# Side-chain replacements in a minibinder against a tetratricopeptide repeat protein

The target was a tetratricopeptide repeat protein from *Streptomyces coeruleorubidus*.

Target sequence: MAGRPGSRHRTRPHHHRRPRLQLSPTIAEAAWRPLAQHAMAAFNLGVLLAEAGRDQEAEEMYRRAADTGDTDAANNLGILLTNAGRDQEAEEMYRRATDTGHTKGAFNLGILLTKAGRDQEAEEMYRRATDTGHTTAAHNLGNLLGKFGRTDSAYNG

Starting binder: MSEKDEKKAKKEFKKLVKEFQKKSKEIAEDEDKDSDTKMKLFNKLIRKYRKKIKKVAKKYKVPKSEVAAVLLQIIGTVFQVYQFIFNN

Predicted structure:
Amino acid sequence: MAGRPGSRHRTRPHHHRRPRLQLSPTIAEAAWRPLAQHAMAAFNLGVLLAEAGRDQEAEEMYRRAADTGDTDAANNLGILLTNAGRDQEAEEMYRRATDTGHTKGAFNLGILLTKAGRDQEAEEMYRRATDTGHTTAAHNLGNLLGKFGRTDSAYNG
Amino acid sequence: MSEKDEKKAKKEFKKLVKEFQKKSKEIAEDEDKDSDTKMKLFNKLIRKYRKKIKKVAKKYKVPKSEVAAVLLQIIGTVFQVYQFIFNN
Repeated sequence: MAGRPGSRHRTRPHHHRRPRLQLSPTIAEAAWRPLAQHAMAAFNLGVLLAEAGRDQEAEEMYRRAADTGDTDAANNLGILLTNAGRDQEAEEMYRRATDTGHTKGAFNLGILLTKAGRDQEAEEMYRRATDTGHTTAAHNLGNLLGKFGRTDSAYNG
Repeated sequence: MSEKDEKKAKKEFKKLVKEFQKKSKEIAEDEDKDSDTKMKLFNKLIRKYRKKIKKVAKKYKVPKSEVAAVLLQIIGTVFQVYQFIFNN
């Protein structure tokens, strides 16, 4: 009855309207590899995934972007790791961002170091962030100095 | 959030998603641009529509879970468009 040949199965939809890929409920590892070679694509997907609450997928994307030298990705990965309680890994990511001049990375590292009781290291990080214009870092620096009875003239206000 | 505001927010989100998908497809399918140019244009489009979604969410005080659902639709489009640009 409907003995239709296989010729209809050989249609190539790629030629005219560029076929729409069906959305997959899962993303295969091989599909991610070309994206990982483009740091900006990995970073943008990481941001979207993190904002959507997909933290494990965001971590993978940020890590791939950070490994290419993206300092915003390193900082954002540090934030994800901090929120997950993975402080040693977060410190490494923030230091990677800070070493290349990332202001928010220095600020976030200062917070992490303060939490760990490493106040002299935290002071250094807050000074770096303050020197590059981070106003909350200046406030945190003042609080830290007040804890030891020191006041910086720049923060006496 | 009122029921009236909830309906308005959902309408605005649907409009933004449709606009994003249309403009994303136009960038991806432009035969006169190379992949690097398409990537730059598309990355800018992503940032623009993230901001628009955030504005709507703030305007109507949309719960985070509903914003996440809209973002997942955007992510699906973003993934497909990146794959298309890289494979073609």

All structures and changes in binding described here were computed, not measured.

## E29M/R47H/R50D/F86L

In the starting binder, the first reference, R50 formed a salt bridge with target E51, and F86 lay against target P34, L35, H38 and A41. Binder E29 grazed target R18, and binder R47 had no steady partner.

With E29M/R47H/R50D/F86L, predicted binding ended up far worse, and no reliable pose emerged. Aspartate may have repelled target E51, but no replacement could be blamed individually.

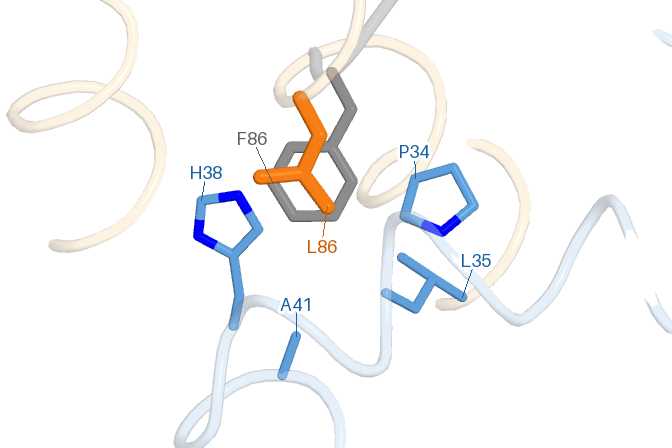
F86L, overlaid on the earlier pose beside target P34, L35, H38 and A41, with the old side chain gray, the new orange and target residues blue. These views use one predicted model apiece and draw its polar contacts as dashes; some don't hold up in repeat predictions, and the text doesn't count them.

## E29V/N43S/Q80R/Y82R

Besides E29, this design replaced Q80, which touched target L23, and N43 and Y82, both hydrogen-bonded to target N44. The tyrosine also covered target L35, A41 and L45.

The design fell far short of the reference in predicted binding. The pose shifted: binder S43 kept its hydrogen bond, V29 and R80 had no steady contacts, and R82 turned to target A31 and L35. Arginine probably suited the tyrosine's largely nonpolar site poorly.

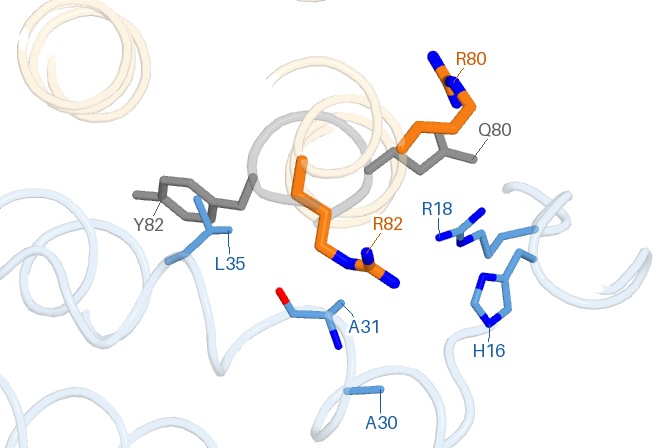
Y82R and Q80R near target H16, R18, A31 and L35, with the old binder overlaid on the new pose.

## I75V/F79A/Q83E

On the binder's third helix, I75 touched target L48 and L49, F79 spanned target I27, A31, W32 and L35, and Q83 brushed target A31 and L35.

The replacements were a predicted gain, and this design became the reference. Binder V75 added target W32, A79 touched only that tryptophan, and E83 stayed marginal. Less bulk may have let the helix settle more comfortably.

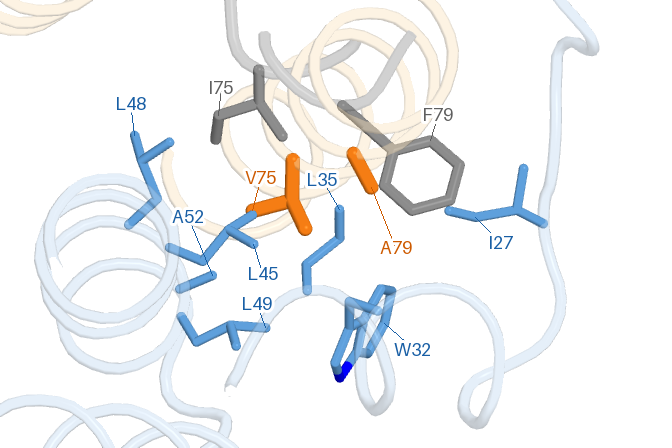
I75V and F79A beside target I27, W32, L35, L48 and L49.

## L71H/F86S

Binder L71 rested on target E51 and A52, and F86 on target L35, H38 and A41. With L71H/F86S, modelled binding ended up worse.

Binder H71 gained a hydrogen bond to target E51, but binder K54 lost its salt bridge to that glutamate. Serine made no steady contact and was probably too small and polar to stand in for the ring.

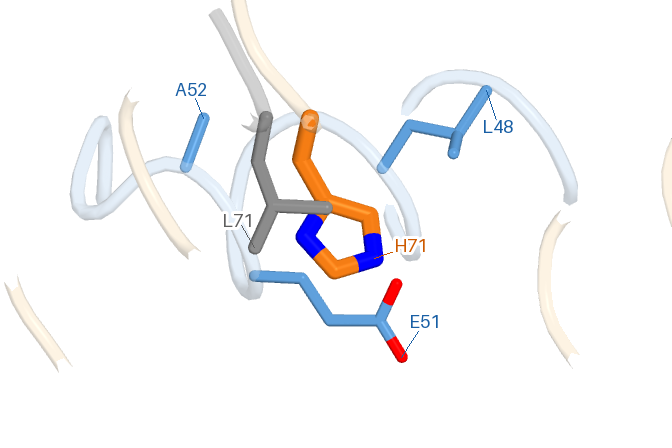
L71H beside target L48, E51 and A52.

## Q21E/V78F

Binder Q21, on the first helix, touched target L23, while V78 sat against target L45 and L48. The binder carrying Q21E/V78F was predicted to underperform the reference by a wide margin.

Binder E21 kept its contact, and F78 additionally reached target L35, A41 and N44. However, binder Y82 lost target N44 and L45, suggesting that the new ring crowded its neighbour.

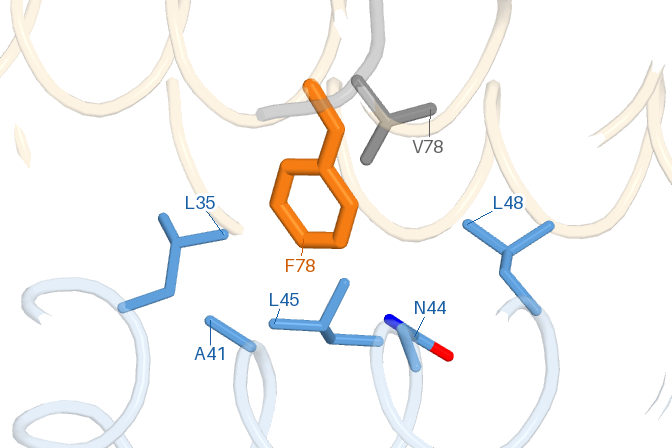
V78F among target L35, A41, N44, L45 and L48.

## M39H/Q80V

Binder M39 grazed target M40. Binder Q80 lay along target L23, S24 and I27, hydrogen-bonding to the serine's backbone. M39H/Q80V was a loss for computed binding.

Neither new residue held a steady contact, and first-helix contacts with target R20 and L23 disappeared. Valine, short and lacking an amide, probably could not secure this target loop.

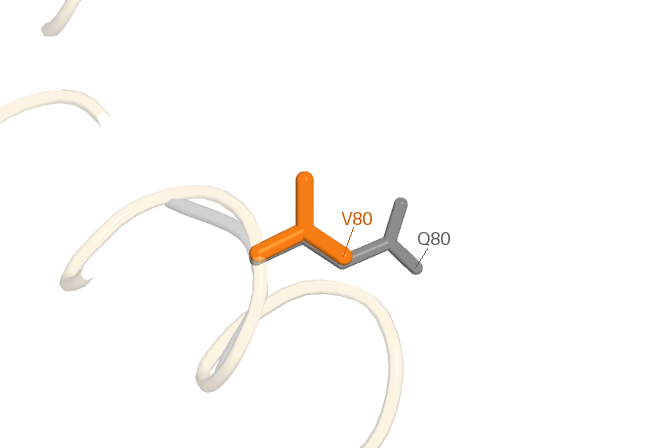
Q80V, with the old binder overlaid on the new pose and no target residue near enough to draw.

## R50M/A79F

On the binder's second helix, R50 lay across target V47 and L48 and paired with target E51. Binder A79 touched target W32. With R50M/A79F, expected binding came out weaker.

Methionine kept only target L48, forfeiting the salt bridge. Phenylalanine regained broad contacts, while binder Q80 lost target I27. Lost charge, restored bulk or both may have been responsible.

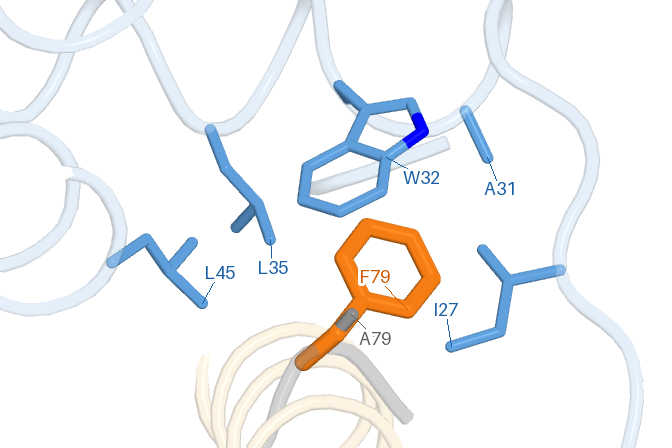
A79F beside target I27, A31, W32, L35 and L45.

## I46F/V75M

Binder I46 and V75 shared target L48, and the valine also touched target W32 and L49. The I46F/V75M design trailed far behind the reference in predicted binding.

Binder F46 added target N44, and M75 exchanged target L49 for L45. Binder L71 and L72 both lost target A52, as though the larger side chains had propped the surfaces apart.

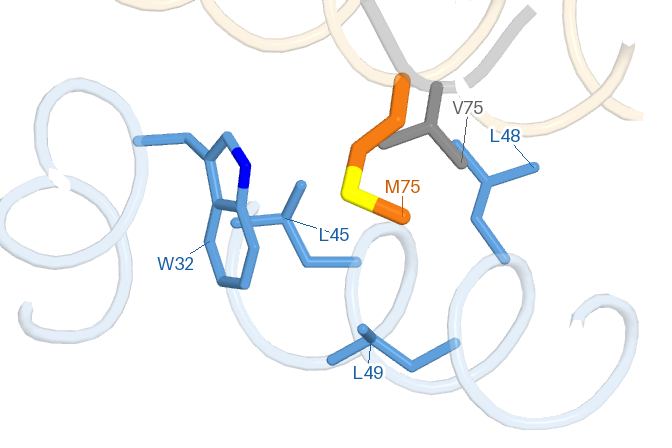
V75M beside target W32, L45, L48 and L49.

## R50Q/A68D

Binder R50 supplied a salt bridge to target E51, and A68 met target A52. R50Q/A68D was a large predicted loss.

No dependable pose was available to explain it. Removing a positive charge and adding a negative one near target E51 was plausibly unfavorable.

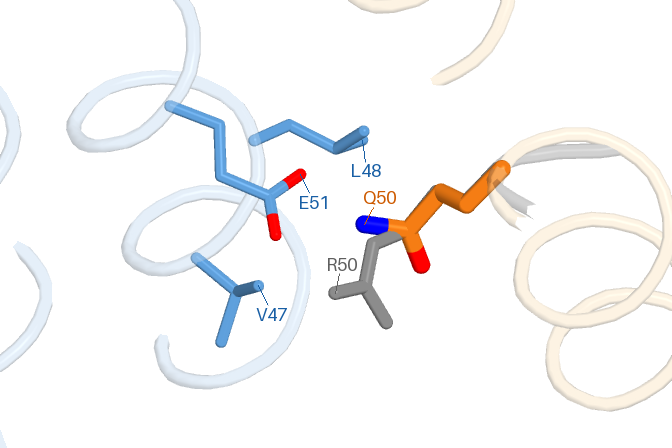
R50Q, overlaid on the earlier pose beside target V47, L48 and E51.

## T77D/V78M/A79W

These consecutive binder residues touched different patches: T77 met target L23, V78 target L45 and L48, and A79 target W32. After replacement, modelled binding ended up much weaker.

Binder D77 scarcely reached its partner, while M78 added target N44 and W79 added target A31. Binder V75 lost target W32, and F86 lost target A41, again suggesting crowding.

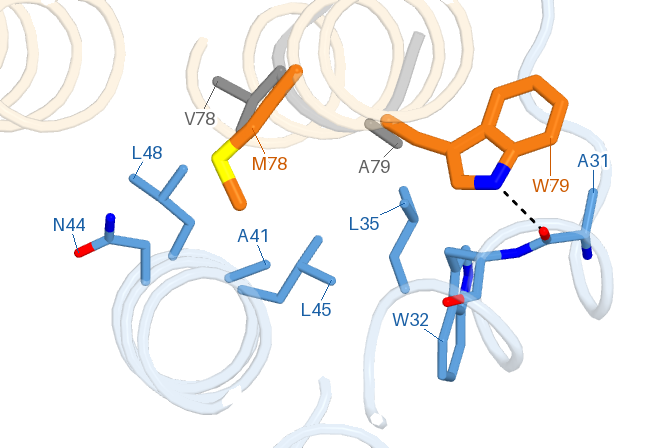
A79W and V78M beside target A31, W32, N44, L45 and L48.

## A68Y/I74T/Y82T

Binder A68 touched target A52, I74 touched target L48, and Y82 combined nonpolar packing with a hydrogen bond to target N44. The design was predicted to bind far less well than the reference.

Its pose was uncertain. The threonines may have offered too little nonpolar surface, or tyrosine may have overfilled the alanine's space.

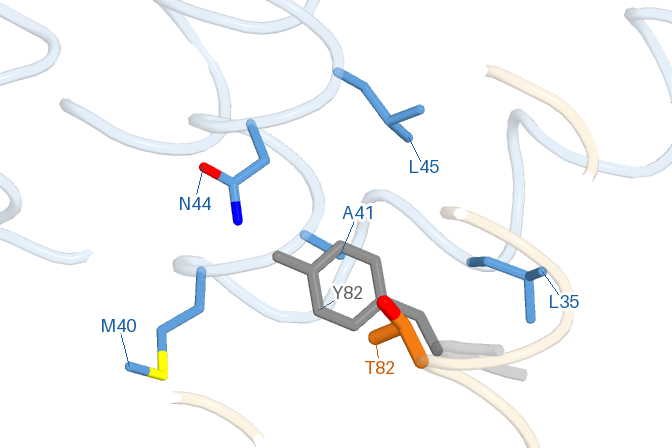
Y82T beside target L35, A41, N44 and L45.

## Q80L/F84D/F86D

Binder Q80 gripped the target loop around S24, F84 lay on target P19, R20 and L21, and F86 on target L35, H38 and A41. Replacing them was a loss for predicted binding.

Binder L80 retained only target L23, D84 only target L21, and D86 merely brushed target H38. Losing both aromatic surfaces and the glutamine's hydrogen bond probably loosened this end of the helix.

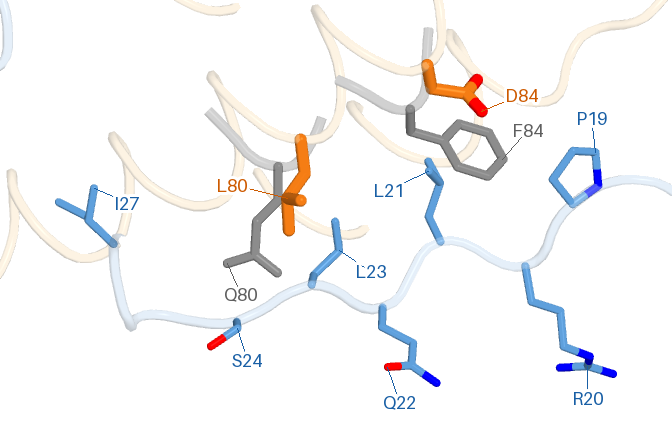
Q80L and F84D beside target P19, R20, L21, L23 and S24.

## V75I/G76N/F86M

Binder V75 touched target W32, L48 and L49, G76 grazed target I27, and F86 covered target L35, H38 and A41. With V75I/G76N/F86M, computed binding ended up about the same, and the reference stayed.

Isoleucine kept the valine's partners. Binder N76 hydrogen-bonded to the backbone of target S24, P25 and I27, whereas M86 retained only target H38. Gains and losses may have cancelled.

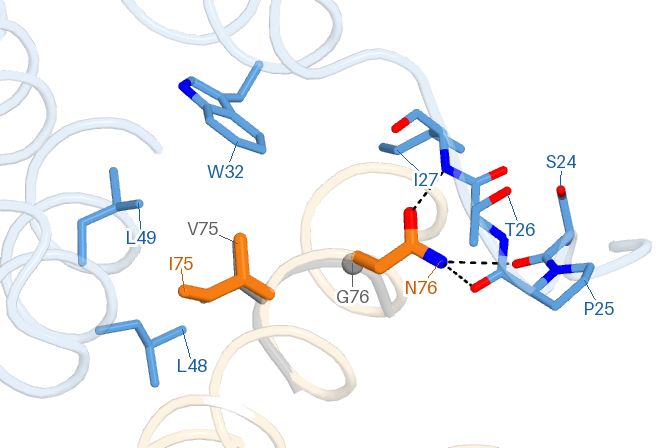
V75I and G76N beside target S24, P25, I27, W32, L48 and L49.

## E66L/L72Q/Q73P/V75I

Binder L72 rested on target A52 and R54, and V75 on target W32, L48 and L49. Binder E66 and Q73 had no steady partners. This design outperformed the reference in predicted binding and took its place.

Binder Q72 hydrogen-bonded to target R54, I75 touched target L48 and L49, and L66 and P73 remained unengaged. A polar partner may have suited the arginine better, although its effect was not isolated.

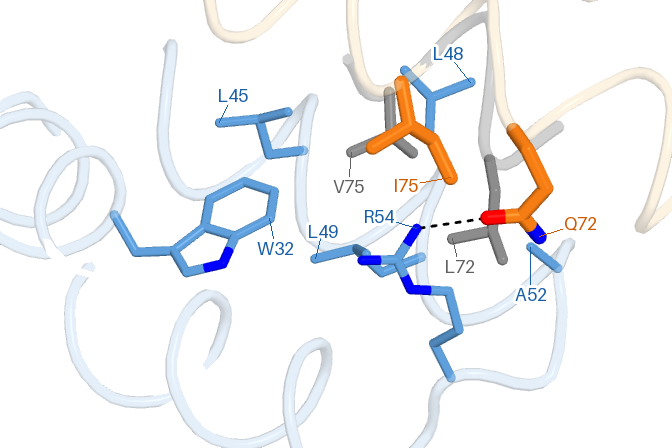
V75I and L72Q beside target W32, L48, L49, A52 and R54.

## K25W/E31D

Binder K25 touched target L21, and E31, in a binder loop, formed a salt bridge with target R18. K25W/E31D made little difference to expected binding and was not kept.

Both positions lost their contacts as the pose shifted. New contacts from the binder's second helix to target Q37 and N44 may have compensated.

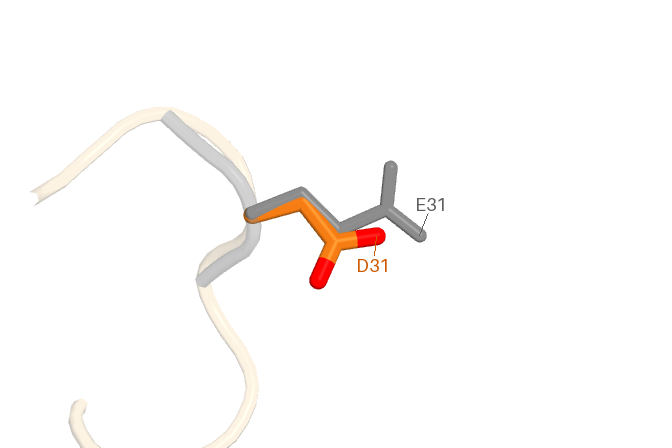
E31D, with the old binder overlaid on the new pose and no target residue within drawing range.

## G76N/E83L

Binder G76 only skimmed target I27, as E83 did target A31 and L35. With G76N/E83L, predicted binding ended up better, and both replacements were kept.

Binder N76 hydrogen-bonded to the backbone of target P25 and touched target I27, while L83 settled on target P34 and L35. An amide beside exposed backbone and a leucine on a nonpolar patch plausibly outweighed binder F86's loss of target A41.

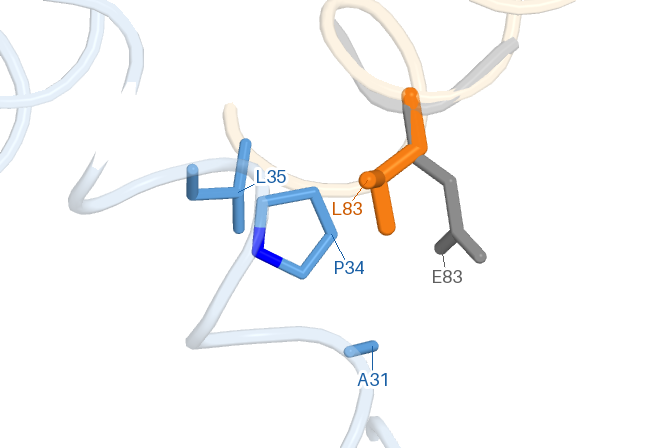
E83L beside target A31, P34 and L35.

## A68D/Q72H/Y82R

Binder A68 met target A52, while Q72 and Y82 hydrogen-bonded to target R54 and N44, respectively. The binder carrying these replacements fell far below the reference in modelled binding.

Without a trustworthy pose, the cause remained uncertain, though charges at two packed positions were probably costly.

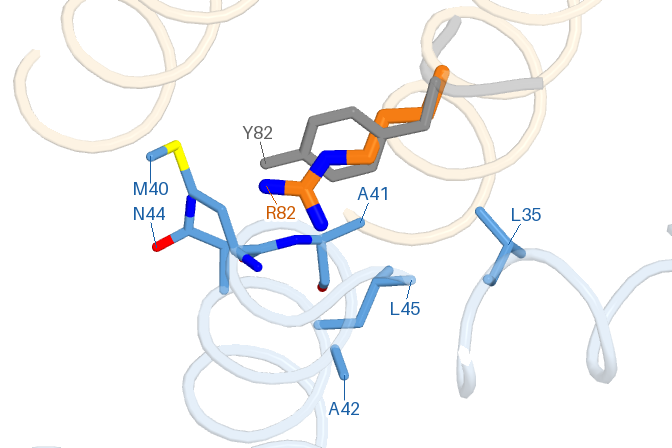
Y82R, overlaid on the earlier pose beside target L35, A41, N44 and L45.

## The resulting binder

The best design was the one completed by G76N/E83L. It differed from the start by E66L/L72Q/Q73P/G76N/F79A/Q83L, position 75 having returned to isoleucine. It was predicted to bind far better than the starting binder, with a confidently modelled interface.

Final binder: MSEKDEKKAKKEFKKLVKEFQKKSKEIAEDEDKDSDTKMKLFNKLIRKYRKKIKKVAKKYKVPKSLVAAVLQPIINTVAQVYLFIFNN

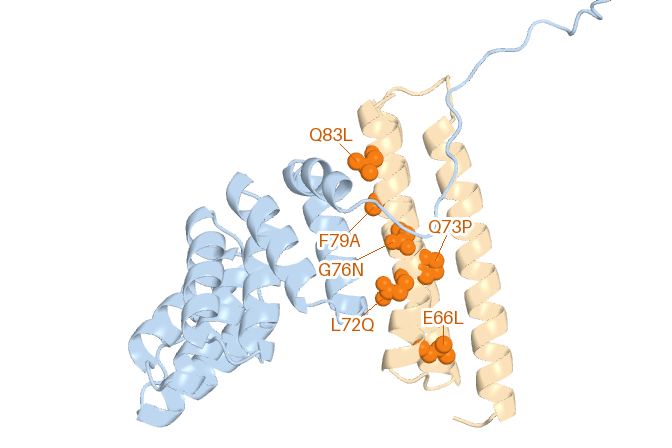
The final complex, with the target pale blue, the binder pale orange and side chains that differ from the start as orange spheres.

## What the predictions favored

Because replacements came in groups, these preferences were inferred. The binder's third helix carried most of the interface. The predictions favored aliphatic side chains at 71, 74, 75 and 78 against target L45, L48, L49 and A52, with valine or isoleucine at 75 and alanine at 68 and 79. They also favored tyrosine at 82 for target N44, leucine at 83 for target P34 and L35, and phenylalanine at 84 and 86, although one design tolerated methionine at 86.

Around this core, they favored positive charges at binder 50 and 54 facing target E51, and amides at binder 72, 76 and 80 for target R54 and the loop backbone. They disfavored designs that added bulk at binder 68, 78 or 79, placed charge at 68, 82 or 86, or gave up R50 or Q80, even when a new side chain touched more of the target.